# A nanobody at the surface of a YitH acetyltransferase

We started with a 117-residue nanobody set against a YitH acetyltransferase (GNAT) domain-containing protein from Actinomycetes. All structures and binding effects here were computed from modelled interfaces, and none was measured.

The target: MYYPDAVTLHEGAVPDDFLPGVDTASPGCSVKDSFATLDLTSYGFGVLFHAQWIHRPAGLPVAAAPGLRTERVATAARLRDWQDAWHGGAGAPDVFRPALLDDPSVLVLAVLDGDDLAGGAVLNRGSGPVGVSNLYATDPGGTAAIWSSAITAAADHFPGLPLVGYERGDGLTPALAGGFTVLGPLRVWLHSSSSRRRLRVG

The starting nanobody: QVQLVESGGGLVQAGDSLRLSCAASGRTDEINLMGWFRQAPGKERERVASIFWVDGRIDYADSVKGRFTISRDNAKRTLYLQMNTLKPEDTAVYYCAAYLDPLKEYWGQGTQVTVSS

With each chain numbered sequentially, rather than by an antibody scheme, the binder's CDR1 and CDR2 lay along a target strand running from Gly46 through Phe49. CDR3 reached from that strand to the target's Arg168 loop and the helix carrying Trp86 and His87, while the framework met target Ser192. Each variant was built on, and compared with, the best design so far, which we will call the working design.

## CDR2 and CDR3 against the target

First the binder was altered by F52I and K104V, and its predicted grip loosened greatly. Binder Phe52 had rested on target Gly46 and Val47, while binder Lys104 lay against target Trp86 and hydrogen-bonded to its backbone. The variant found no reliable docking arrangement. Both replacements were shorter and branched, but we could not divide the blame.

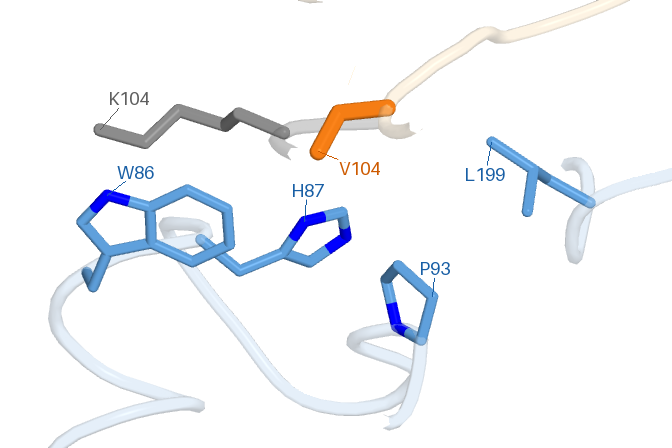
K104V near target Trp86 and His87, with the old side chain gray, the new one orange and target residues blue. Here and below, any dashes link polar atoms that lie close in one sampled model; only those that persist from model to model count as bonds in the text.

F52M on its own made predicted binding weaker. Again, no dependable bound structure emerged. Methionine kept the position hydrophobic, so the loss suggested that the flat, rigid ring mattered against target Gly46 and Val47.

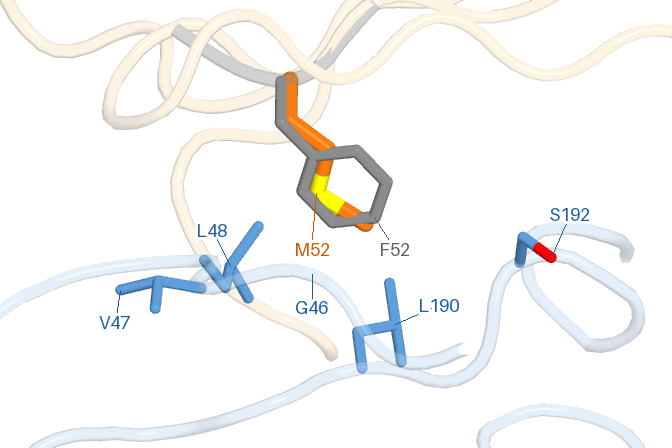
F52M beside target Gly46, Val47 and Leu48.

Once D101A was made, the computed interaction was undermined. Binder Asp101 had leaned on target Phe49, and with alanine the placement of the nanobody became uncertain. Aspartate may have supplied useful contact or helped shape CDR3.

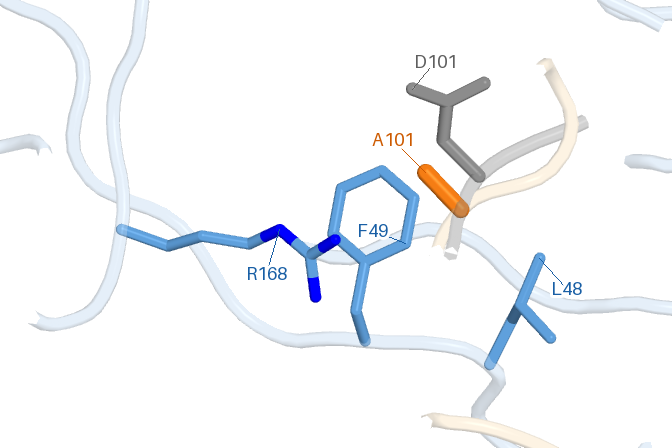
D101A near target Leu48, Phe49 and Arg168.

For the binder carrying L100I, predicted association was favored over the working design. Both residues hydrogen-bonded to target Arg168 through their own backbone, so the contacts did not explain the gain. Ile100 was carried forward.

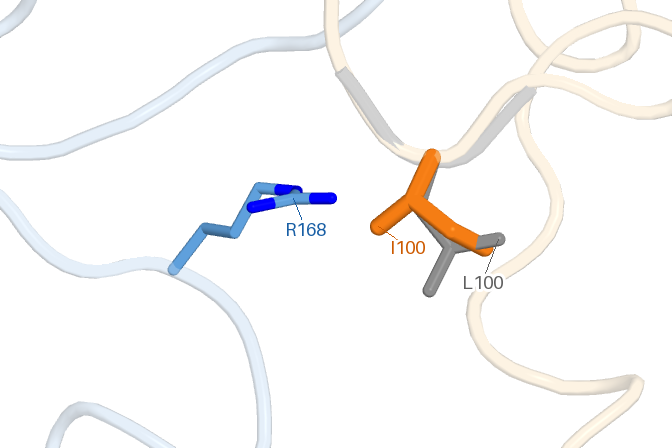
L100I next to target Arg168.

With R57T, the working design remained the better predicted binder. Arg57 in CDR2 had hydrogen-bonded to the backbone of target Thr41 and Phe45 and lain against Gly44 and Phe45. Threonine, probably too short, held no lasting contact, and a new one between binder Phe52 and target Leu48 did not compensate.

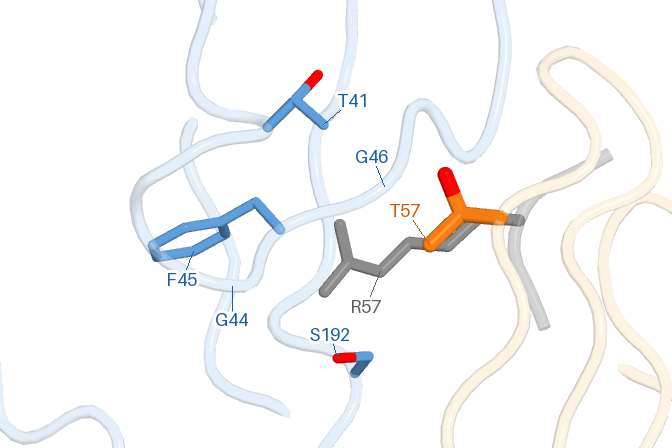
R57T near target Thr41, Gly44 and Phe45.

## Around target Leu48 and Phe49

Next came Y99R, which improved predicted affinity. Binder Tyr99 had by then only grazed target Leu48 and Arg196. Arginine settled against Leu48, perhaps using the hydrocarbon stretch of its flexible side chain, and binder Asp55 gained contact with target Gly46. Arg99 joined the working design.

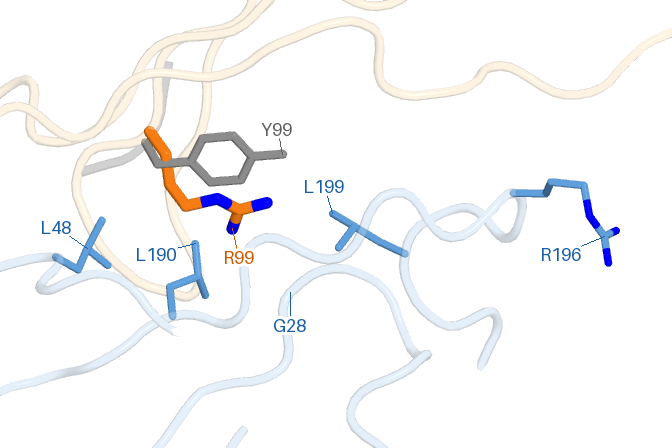
Y99R among target Leu48, Leu190 and Arg196.

The binder was then altered by N32G and P102E, and its modelled grip tightened. In CDR1, Asn32 had pressed on target Leu48, whereas glycine only brushed Val47 and Leu48. In CDR3, Glu102 kept proline's contacts with target Phe49 and Val188 but gave up Ser30 and Leu48. Binder Leu33 also eased off target Leu48, and binder Arg57 off Phe45.

Meanwhile, the backbone of binder Glu30 gained a hydrogen bond to target Arg168. Perhaps the loops had become freer to settle, although neither mutation could be credited alone. Both were kept.

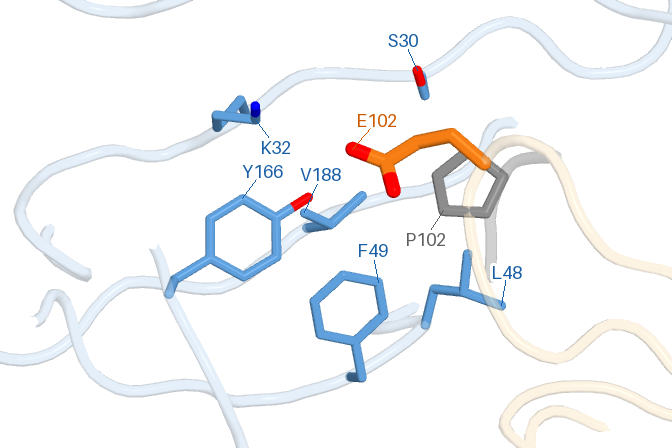
P102E near target Lys32, Phe49 and Val188.

F52M, tried on this new background, made predicted binding weaker. Methionine kept target Gly46 and Val47 but traded Leu190 for Leu48, and binder Asp55 lost its packing against Gly46 and Val47. The ring apparently helped seat its CDR2 neighbors too.

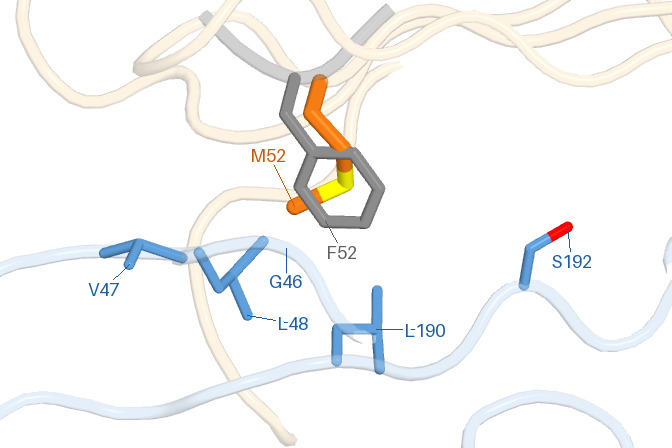
F52M among target Gly46, Val47, Leu48 and Leu190.

Once I100L restored the original leucine, the computed interaction was about as strong as before. The backbone bond to target Arg168 persisted, so isoleucine's earlier advantage may have depended on its surroundings. The working design kept Ile100.

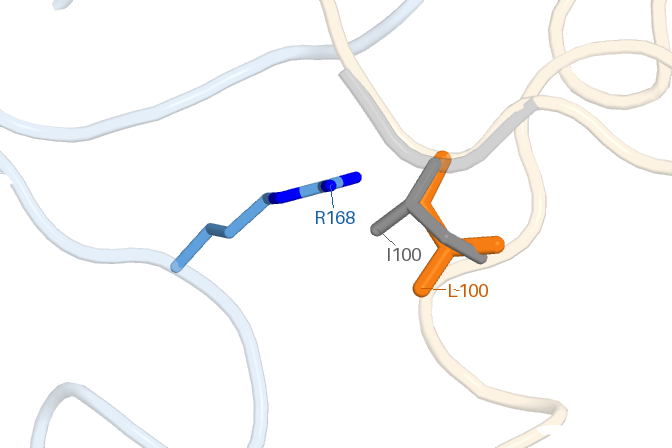
I100L next to target Arg168.

For the binder carrying G32L and R99Y, predicted association was strongly disfavored. Leucine spread across target Leu48, Phe49 and Arg168, where glycine had made little contact, and tyrosine lay on target Arg196 instead of Leu48. Binder Asp101 lost target Phe49, although new contacts appeared, including a hydrogen bond from binder Glu102 to target Tyr166.

Leucine may have crowded CDR3, and the return to tyrosine undid an earlier gain, but their effects were not separated. Added contacts did not guarantee a better design.

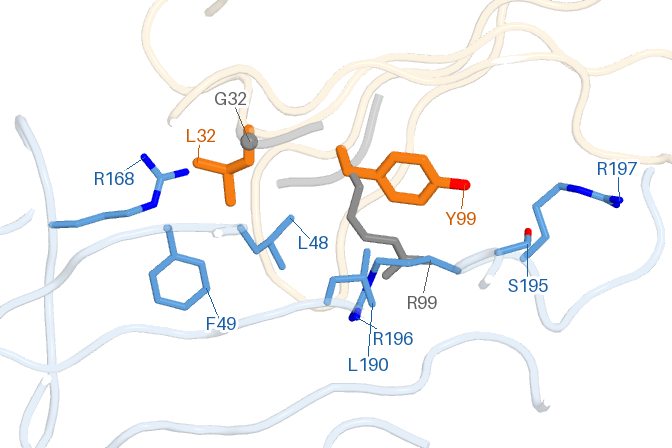
R99Y and G32L near target Leu48, Phe49, Arg168 and Arg196.

## The Val47 backbone and its surroundings

With V54A and D55I, the working design stayed ahead as a predicted binder. Alanine lost valine's hold on target Val47. Isoleucine, lacking aspartate's polar oxygens, could not hydrogen-bond to the Val47 backbone and only skimmed the strand. Binder Glu30 also lost its bond to target Arg168. Either mutation could have been responsible.

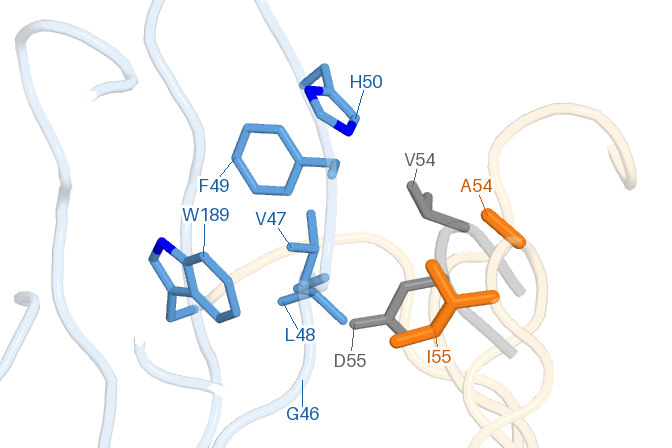
D55I and V54A beside target Gly46 and Val47.

The pair G32S and D55N weakened predicted affinity. Serine made firmer contact than glycine with target Leu48, as did binder Leu33 and Phe52, and binder Lys104 reached target His87. Asparagine still touched target Val47, but lost the backbone hydrogen bond and the Gly46 contact. That bond was a plausible cause, though serine could also have contributed.

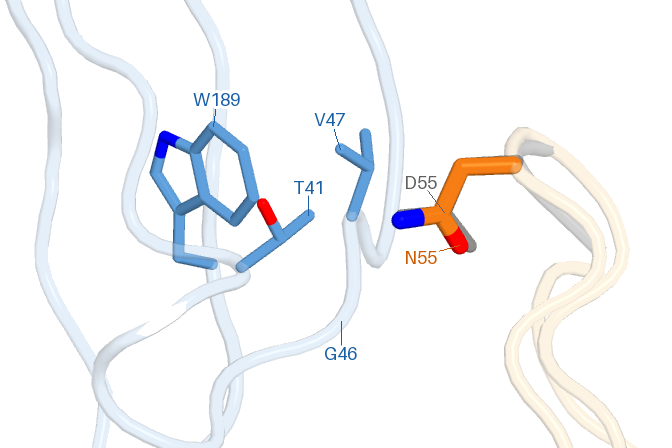
D55N beside target Gly46 and Val47.

The binder was next altered by L33V, and its predicted grip stayed about the same. Leucine had been only lightly touching target Leu48 and Leu190, while valine sat against Leu48. The closer contact brought no clear benefit, so Leu33 stayed.

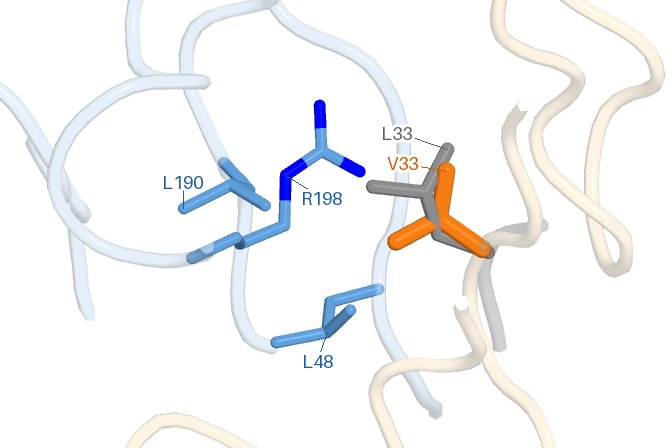
L33V near target Leu48 and Leu190.

## The aromatic contacts

D101Y with E105S made predicted binding much weaker. Tyrosine kept aspartate's contact with target Phe49 and added Arg168, while serine preserved glutamate's backbone bond to target His87. However, binder Glu102 lost target Phe49, and binder Leu103 lost Trp86. The large ring may have displaced CDR3, though both mutations also removed a negative charge and neither was tested alone.

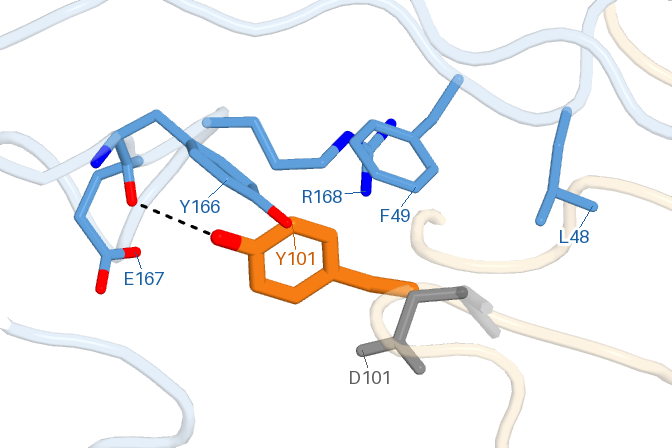
D101Y near target Phe49, Tyr166 and Arg168.

Once F52V was made, the computed interaction was severely undermined. Phenylalanine had spanned target Gly46, Val47 and Leu190, but valine scarcely reached Val47. Binder Val54 lost Val47, and binder Asp55 lost both Gly46 and its bond to the Val47 backbone. A small side chain here seemed to unseat the neighboring part of CDR2.

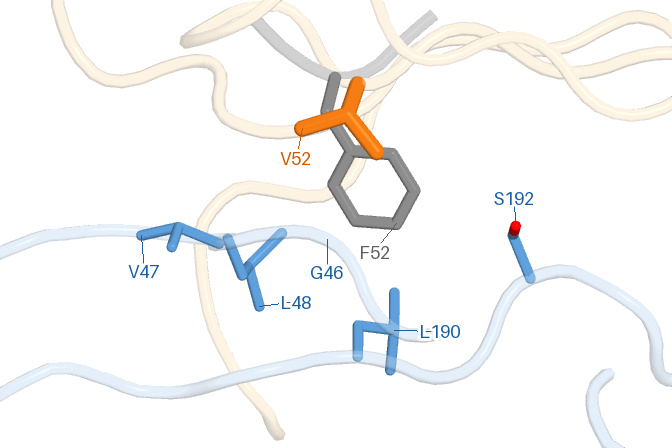
F52V near target Gly46, Val47 and Leu190.

## What this surface wants

The best design carried N32G, Y99R, L100I and P102E. It had a confidently modelled interface and was predicted to bind far better than the start.

Its sequence: QVQLVESGGGLVQAGDSLRLSCAASGRTDEIGLMGWFRQAPGKERERVASIFWVDGRIDYADSVKGRFTISRDNAKRTLYLQMNTLKPEDTAVYYCAARIDELKEYWGQGTQVTVSS

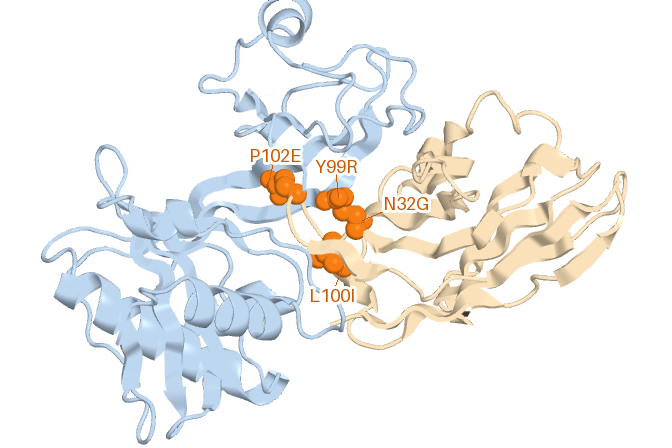
The final complex, with the target pale blue, the binder pale orange and side chains that differ from the start as orange spheres.

In CDR2, the predictions favored the ring of Phe52 over target Gly46, Val47 and Leu190, and the long, hydrogen-bonding Arg57 reaching the target's Thr41 backbone. They also supported keeping hydrophobic Val54 against target Val47 and Asp55 bonded to its backbone, although those positions were only changed in paired mutations.

In CDR3, they favored Arg99 against target Leu48 and Asp101 against Phe49, with Glu102 and CDR1's Gly32 favored as a pair. Binder position 100 bonded to target Arg168 through its backbone and ultimately accepted isoleucine or leucine. Binder residues Leu103 through Tyr106 held the target's Trp86 and His87 through packing and backbone hydrogen bonds, an arrangement retained from the start.

The predictions argued against replacing the binder's Phe52 with an aliphatic residue or shortening Arg57 or Asp101. More tentatively, they discouraged bulk at binder positions 32 and 101, and any extra contact gained at the expense of the hydrogen bond to the target's Val47 backbone.